An aspartate on a loop just past the end of a helix was the landmark of this site, offering a binder both a negative charge and backbone to hydrogen-bond with. It belonged to our target, a bacterial NADPH-dependent 7-cyano-7-deazaguanine reductase.

Here was the target sequence: MQTSDLTLLGHSENRLPKSPDEAKLETFPNCRPGRKFWITLDCPEFSSLCPVTGQPDTAHIVIRYVPGERCVETKSLKFYMASYRNLPAFNEEIVNRVLDDLVAAMDPVEITVSGKFGARGGIQLTCEASHPEA

And here was the starting nanobody, numbered sequentially along its chain: QVQLVESGGGVVQPGRSLRLSCAASGFTFSDYIMGWYRQAPGKQRELVARISRGGRGTNYADSVKGRFTISRDNSKNTMYLQMNSLKPEDTAVYYCAASKVVSGPDGPDYWGQGTQVTVSS

Here is the predicted structure of the unmutated complex.
Amino acid sequence: MQTSDLTLLGHSENRLPKSPDEAKLETFPNCRPGRKFWITLDCPEFSSLCPVTGQPDTAHIVIRYVPGERCVETKSLKFYMASYRNLPAFNEEIVNRVLDDLVAAMDPVEITVSGKFGARGGIQLTCEASHPEA
Amino acid sequence: QVQLVESGGGVVQPGRSLRLSCAASGFTFSDYIMGWYRQAPGKQRELVARISRGGRGTNYADSVKGRFTISRDNSKNTMYLQMNSLKPEDTAVYYCAASKVVSGPDGPDYWGQGTQVTVSS
Repeated sequence: MQTSDLTLLGHSENRLPKSPDEAKLETFPNCRPGRKFWITLDCPEFSSLCPVTGQPDTAHIVIRYVPGERCVETKSLKFYMASYRNLPAFNEEIVNRVLDDLVAAMDPVEITVSGKFGARGGIQLTCEASHPEA
Repeated sequence: QVQLVESGGGVVQPGRSLRLSCAASGFTFSDYIMGWYRQAPGKQRELVARISRGGRGTNYADSVKGRFTISRDNSKNTMYLQMNSLKPEDTAVYYCAASKVVSGPDGPDYWGQGTQVTVSS
């Protein structure tokens, strides 16, 4: 898709992927591949669907990683995260899937994905997954 | 031309092991995420295992976790699947696949022709 096509497609009805399986996680070369440094990607507006009730679930997702040869491209990450908006999924599954997909996409030296989900029945879930595992 | 050639399939008894290999040519192997897929008769093709470009990250289907191990050797342009404790439900055609990206509506960029694995008494 060319840049001019994107401008013309500004009238398209549905540019967002409908599920994570349809979203592309793109990466670009790390400018300092031998340097250890941390990147934090803060996703405070995450949403999905409760698989039991069908109601929206909201979360604050934080991704923290040390890049290897590649970094995740943030526009593609935005679309990837938005692709969960109509996905019925348990919160623990979401955190682990995001971790798995990011590890596959960019092969980071270290990564942690954490999520803080809205309270349900007086209980608030916080979930964290890391690669490599401790 | 891009080629992915699977080998190592066969007929084995339950509980035995097989090791599949996928030899790749025609593209820069280390730039691709590699995966093994399988398709049993009458079923959709499913991801079995996936390995990151550098080999540091692996993912497995729940049905094979703990029994199968994916690996790659970028110096030999080869990916492997060690399949231990094989069960009749593992019977399928196994496909090697290569992708530049993790997801997308089109699936993997390249596919092998497949190798048959049959687990039966």

Every structure and binding outcome I'll describe was computed, and none was measured.

That aspartate, Asp107, met the binder's CDR2 loop through Ser52, Gly54 and Arg56. Along the target helix, Asp100 hydrogen-bonded to binder Asn59, Asp101 formed a salt bridge with binder Arg50, and Ala104 lay against Ile33 of CDR1 and Val102 of CDR3. Other CDR3 residues reached target Pro20 through Lys24. This nanobody was our first working design.

Edited by Ile33Leu/Arg53Ser, it was predicted to bind more strongly. Leu33 rested on target Ala104 as isoleucine had. In CDR2, Arg53 had hydrogen-bonded to the backbone of target Ala105, but had also pressed against target Arg70, whereas serine only grazed Asp107. Separating two positive charges may have outweighed the lost bond, though neither mutation was tested alone. Both went into the working design.

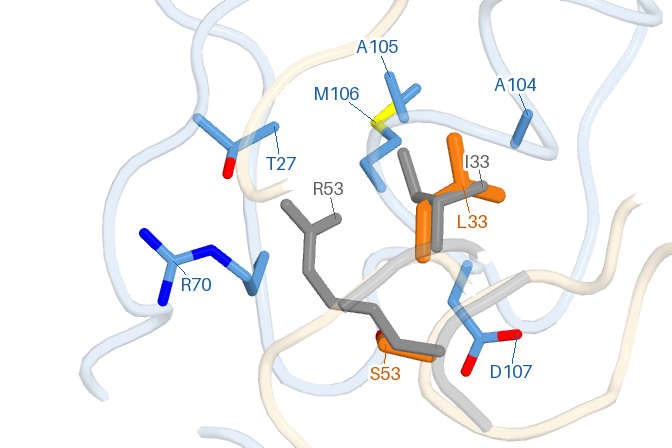
Ile33Leu/Arg53Ser, with old side chains in gray, new ones in orange, and target residues including Arg70, Ala104 and Asp107 in blue. Here and below, any dashes link polar atoms that lie close in one sampled model; the text counts only contacts that most of the models share.

The mutant bearing Arg50Glu/Ser52Asn was modelled to engage the target far less tightly than the working design. It could not be placed reliably, so we can reason only from the old contacts. Glutamate put a negative charge where Arg50 had paired with target Asp101, and asparagine may have disturbed the hydrogen bond from Ser52 to target Asp107.

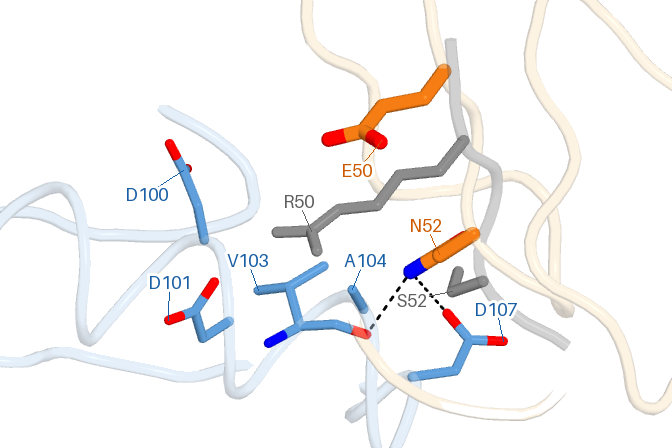
Arg50Glu/Ser52Asn beside target Asp100, Asp101, Ala104 and Asp107.

Gly55Pro/Gly57Tyr made the nanobody, by prediction, a far looser binder, with no dependable bound structure. Both CDR2 glycines had only brushed the target near Asp107. But glycine allows backbone angles that other residues resist, proline especially, so these mutations may have reshaped the loop around binder Arg56.

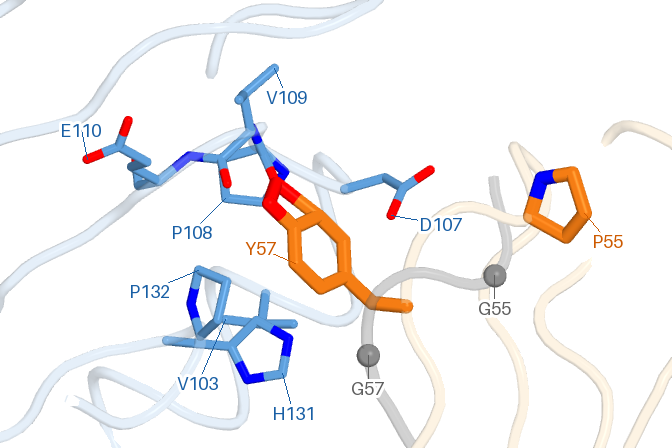
Gly55Pro/Gly57Tyr near target Val103, Asp107 and His131.

Next came Gly55Asn/Arg56Leu: a much poorer predicted binder than the working design, again without a trustworthy placement. Arg56 had formed a salt bridge with target Asp107, hydrogen-bonded to its backbone and leaned on target Val109. Leucine might supply packing, but its side chain could replace neither polar interaction.

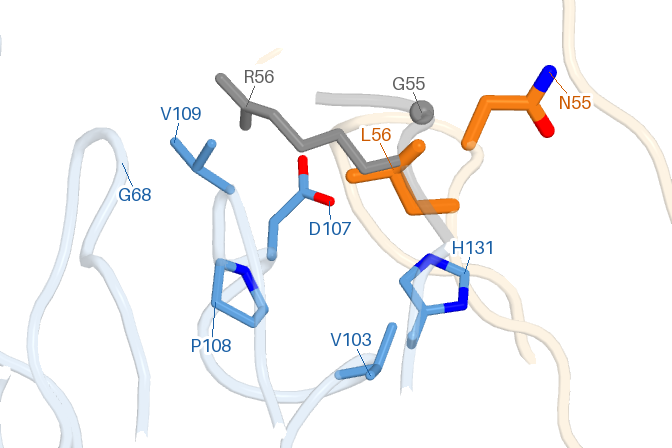
Gly55Asn/Arg56Leu near target Asp107, Pro108, Val109 and His131.

Bearing Leu33Tyr/Arg50Tyr, the binder was expected to bind far less strongly, and its position was uncertain. Both original side chains had rested on target Ala104. Two aromatic rings may have crowded that spot, and the charge that paired with target Asp101 was gone.

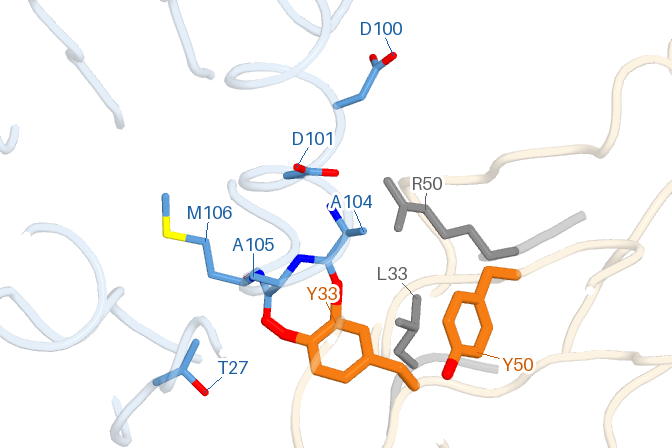
Leu33Tyr/Arg50Tyr by target Asp101, Ala104 and Ala105.

After Gly57Arg/Ser103Thr, the binder showed a large loss in computed affinity. Gly57 had skimmed target Val103, Asp107 and His131, while Ser103 in CDR3 had sat against target Asp21. Arginine's bulk or threonine's branching could have been hard to accommodate, but no convincing complex emerged to tell us which.

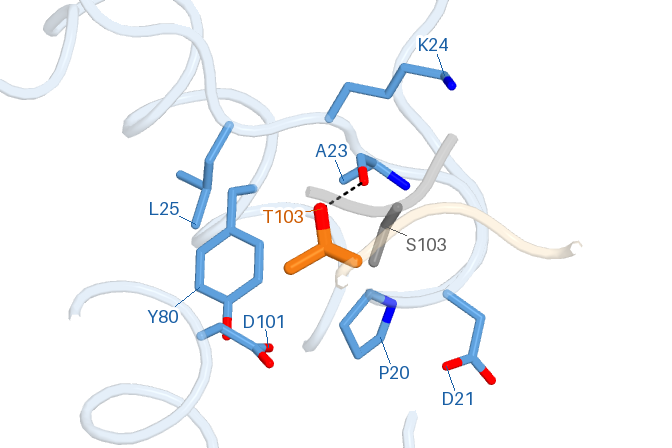
Ser103Thr, one of the pair, near target Pro20, Asp21 and Ala23.

When edited by Ser52Arg/Gly57Phe, the binder was predicted to bind far more weakly and found no clear docking position. Ser52 had nestled against target Ala104 and Asp107, with binder Gly57 nearby. Two large side chains probably demanded more room than CDR2 had there.

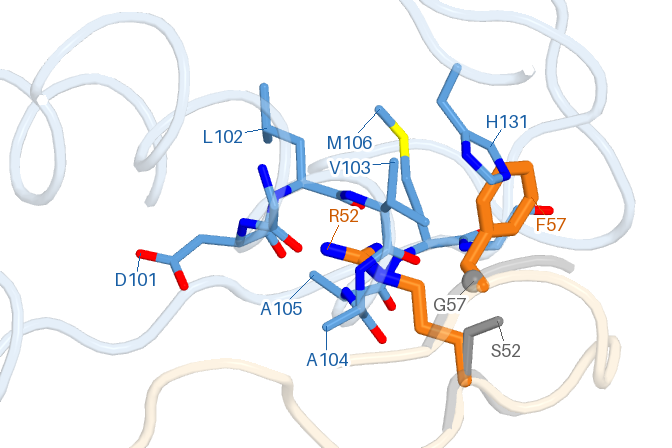
Ser52Arg/Gly57Phe laid onto the working design's pose, with target Val103, Ala104, Asp107 and His131.

The mutant carrying Gly54Ser/Val101Tyr engaged the target much less tightly in the calculations. The backbone of Gly54 had hydrogen-bonded to target Asp107, and Val101 in CDR3 had lain along target Lys24, Leu25 and Glu26. Serine may have strained the turn, or tyrosine overfilled its space; the new contacts could not be assigned.

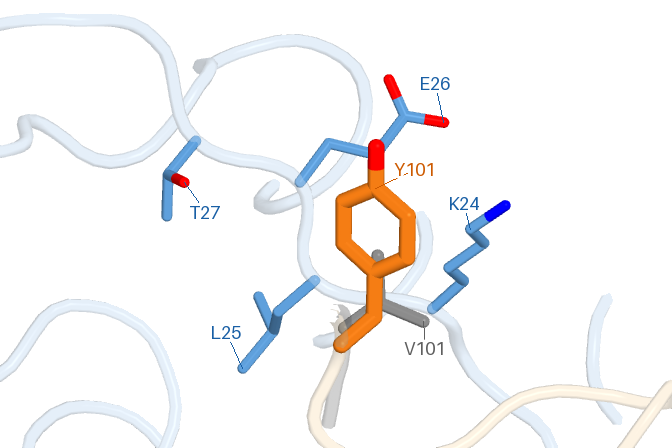
Val101Tyr alongside target Lys24, Leu25, Glu26 and Thr27.

Ser52Tyr/Val102Ile gave what was predicted to be a far looser binder, with no reliable bound arrangement. Val102 had fitted against target Asp101, Ala104 and Ala105 while its backbone bonded to that of target Leu25. Isoleucine added just one carbon, whereas tyrosine put a whole ring in serine's place beside Asp107. I suspect the ring, but the pair could not settle it.

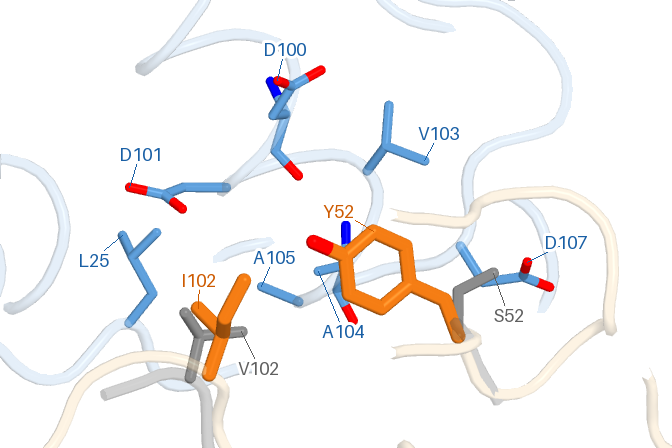
Ser52Tyr/Val102Ile superimposed on the working design's pose, with target Leu25, Asp101, Ala104 and Asp107.

Then Ser53Arg/Pro105Arg: computed to be a far poorer binder than the working design. Arg53 regained its bond to the backbone of target Ala105, along with its closeness to target Arg70. In CDR3, Pro105 had hardly reached target Glu22 and Lys24; Arg105 made a salt bridge and a backbone hydrogen bond with Glu22, but approached target Arg15. Each arginine thus met a like charge, which may have mattered, although the contacts did not explain so large a drop.

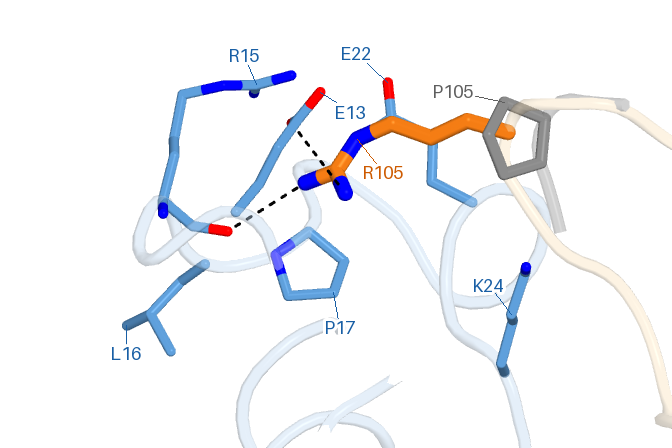
Pro105Arg among target Arg15, Glu22 and Lys24.

With Val101Thr/Gly104Pro, the binder held the target with roughly unchanged predicted strength. Thr101 drew back from target Lys24, Leu25 and Glu26, and Pro104 lost glycine's backbone bonds to target Asp21 and Ala23, while binder Pro105 settled onto Lys24. Either the lost contacts were worth little or the new packing compensated. The working design stayed as it was.

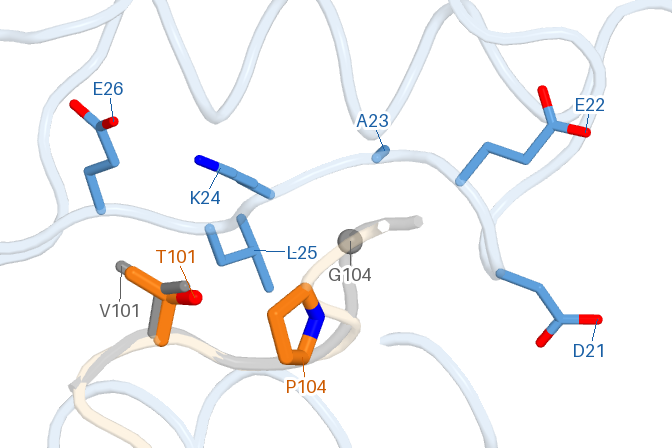
Val101Thr/Gly104Pro along target Asp21 through Glu26.

After Gly54Ser/Ser103Thr, modelled affinity fell steeply, and the binder could not be positioned with confidence. These small additions came where Gly54 had bonded to target Asp107 and Ser103 had touched target Asp21. Each had already appeared in a much weaker mutant, never alone, so either or both could have been responsible.

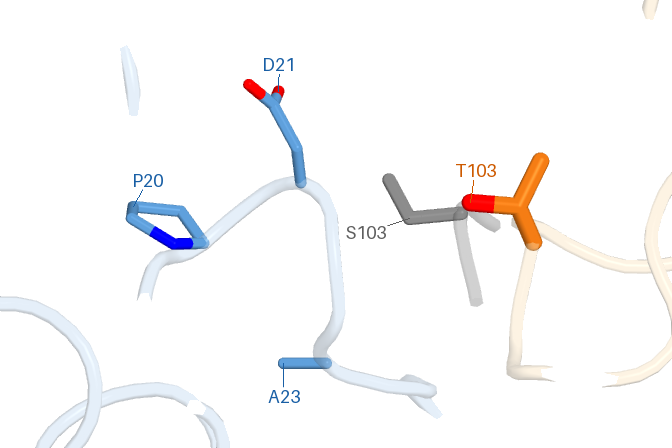
Ser103Thr facing target Pro20, Asp21 and Ala23.

Edited by Ser53Asn/Val102Lys, the binder was expected to bind less strongly. Asn53, like serine, stayed at the fringe. Lys102 reached the backbone of target Pro20 and Ala23 and lay against Leu25, Tyr80 and Asp101, but gave up valine's packing on Ala104 and Ala105. Its CDR3 neighbours also lost contacts with target Asp21 and Lys24. The new hydrogen bonds apparently did not repay the loss of a compact hydrophobic fit.

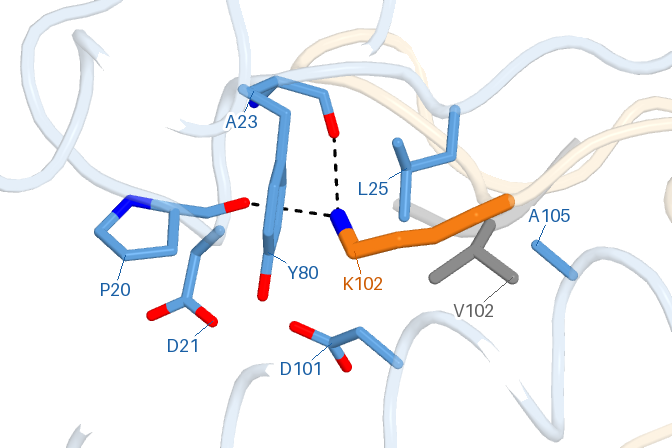
Val102Lys among target Pro20, Ala23, Leu25, Tyr80 and Asp101.

The binder bearing Arg50Lys/Arg56Tyr was predicted to engage far less tightly, and yielded no credible complex. Lysine kept the charge that had faced target Asp101, though without arginine's broad, flat hydrogen-bonding group. Tyrosine removed the charge facing target Asp107. Both salt bridges may therefore have suffered at once.

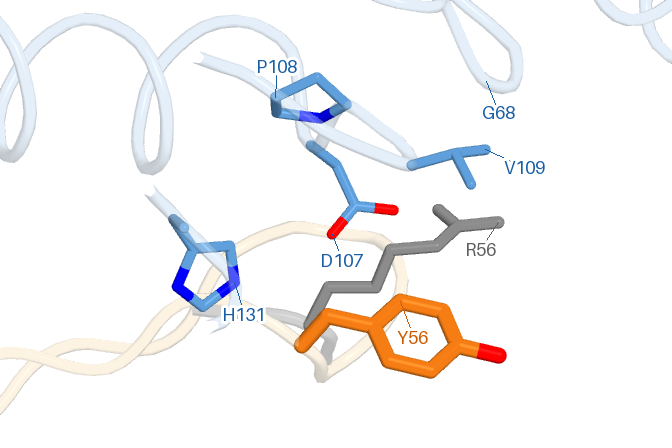
Arg56Tyr placed on the working design's pose, near target Asp107, Val109 and His131.

Leu33Tyr/Ser103Ala made for a looser binder in the predictions. Ala103 still rested on target Asp21, as serine had, but Tyr33 kept little of leucine's contact with target Ala104, a plausible source of the loss. Since this mutant could still be placed on the target, Tyr33 alone probably did not explain the larger loss with Leu33Tyr/Arg50Tyr.

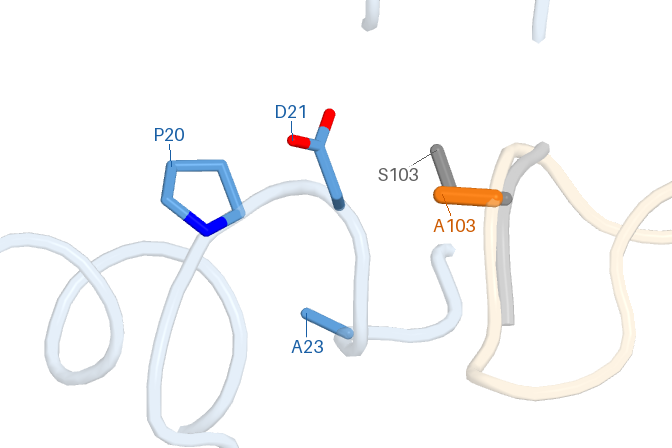
Ser103Ala next to target Pro20, Asp21 and Ala23.

Now Ser52Thr/Arg56Leu: a far poorer binder by computation, its binding mode unresolved. Threonine kept a hydroxyl but added a methyl group close to target Ala104 and Asp107. Leucine again removed the charged partner of Asp107, and every replacement of Arg56 had now accompanied a large loss.

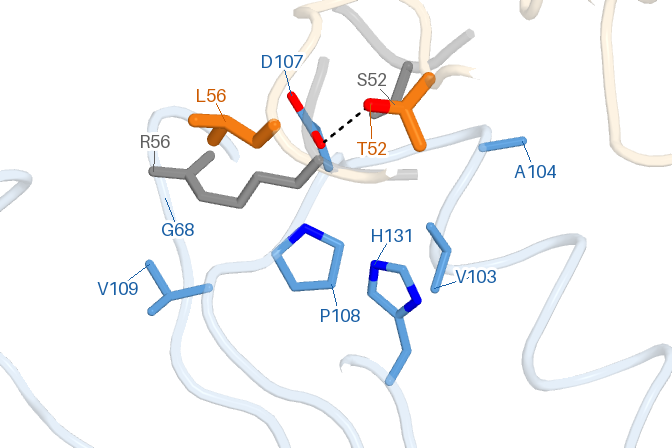
Ser52Thr/Arg56Leu around target Ala104, Asp107 and Val109.

Bearing Ser53Arg/Val101Thr, the binder was modelled to bind less strongly. Arg53 returned to the side of target Arg70, binder Arg56 slipped off target Val109, and Thr101 only skimmed target Lys24 through Glu26. Threonine had been tolerated earlier in another pairing, so repulsion at position 53 seemed the likelier cause.

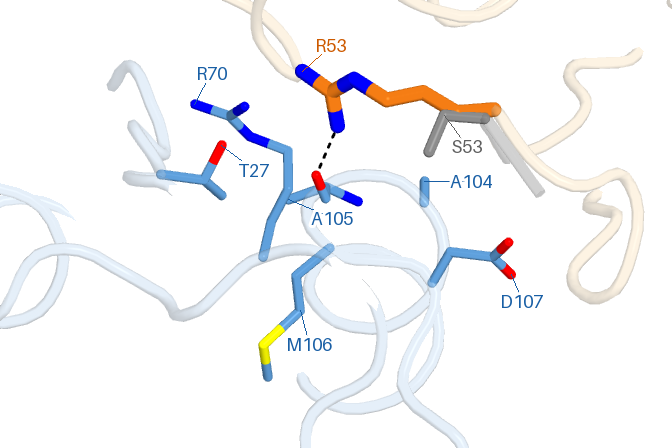
Ser53Arg near target Arg70, Ala105 and Asp107.

After Val101Ser/Pro105Arg, the binder showed a gain in predicted affinity over the working design. Ser101 gave up most of valine's packing on target Lys24 through Glu26. Arg105 lay against target Glu22 and bonded to it backbone to backbone, this time without a salt bridge, and remained near target Arg15. A smaller residue at 101 and release from proline's ring may have let CDR3 settle better. The result also suggested that Arg105 alone had not caused the loss with Ser53Arg/Pro105Arg. Both mutations were kept.

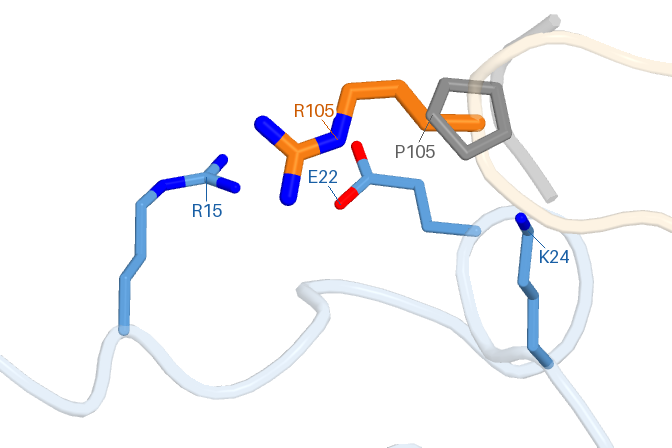
Pro105Arg with target Arg15, Glu22 and Lys24.

The best design overall was therefore Ile33Leu/Arg53Ser/Val101Ser/Pro105Arg. It was predicted to bind far better than the starting nanobody, with moderate confidence in its modelled interface.

Its sequence was: QVQLVESGGGVVQPGRSLRLSCAASGFTFSDYLMGWYRQAPGKQRELVARISSGGRGTNYADSVKGRFTISRDNSKNTMYLQMNSLKPEDTAVYYCAASKSVSGRDGPDYWGQGTQVTVSS

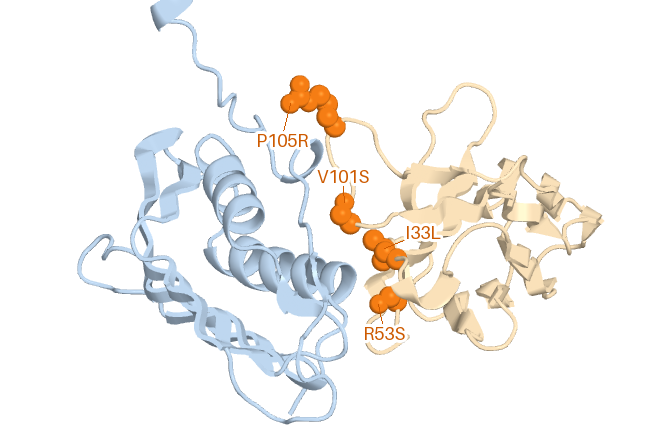
The whole final complex, target in pale blue and binder in pale orange, with the side chains of Ile33Leu/Arg53Ser/Val101Ser/Pro105Arg as orange spheres.

So what did this target want from a binder? Mutations always came in pairs, so the lessons for single positions are inferences. The predictions favored a CDR2 matched to the target's aspartates: Arg56 and a small Ser52 at Asp107, Arg50 at Asp101, and Asn59, which was never varied, at Asp100. They favored aliphatic side chains on the target helix, with Leu33 on Ala104 and Val102 across Ala104 and Ala105. Elsewhere CDR3 had more latitude, and did best with serine at 101 together with arginine at 105, against target Glu22.

The predictions argued against replacing binder Arg50 or Arg56, enlarging Ser52, or giving side chains to the glycines at 54, 55 and 57. Tyrosine at 33, lysine at 102 and threonine at 103 appeared only in mutants computed to be weaker. And acidic as this site was, they favored a small, neutral residue at binder position 53, where an arginine ran into the target's own Arg70.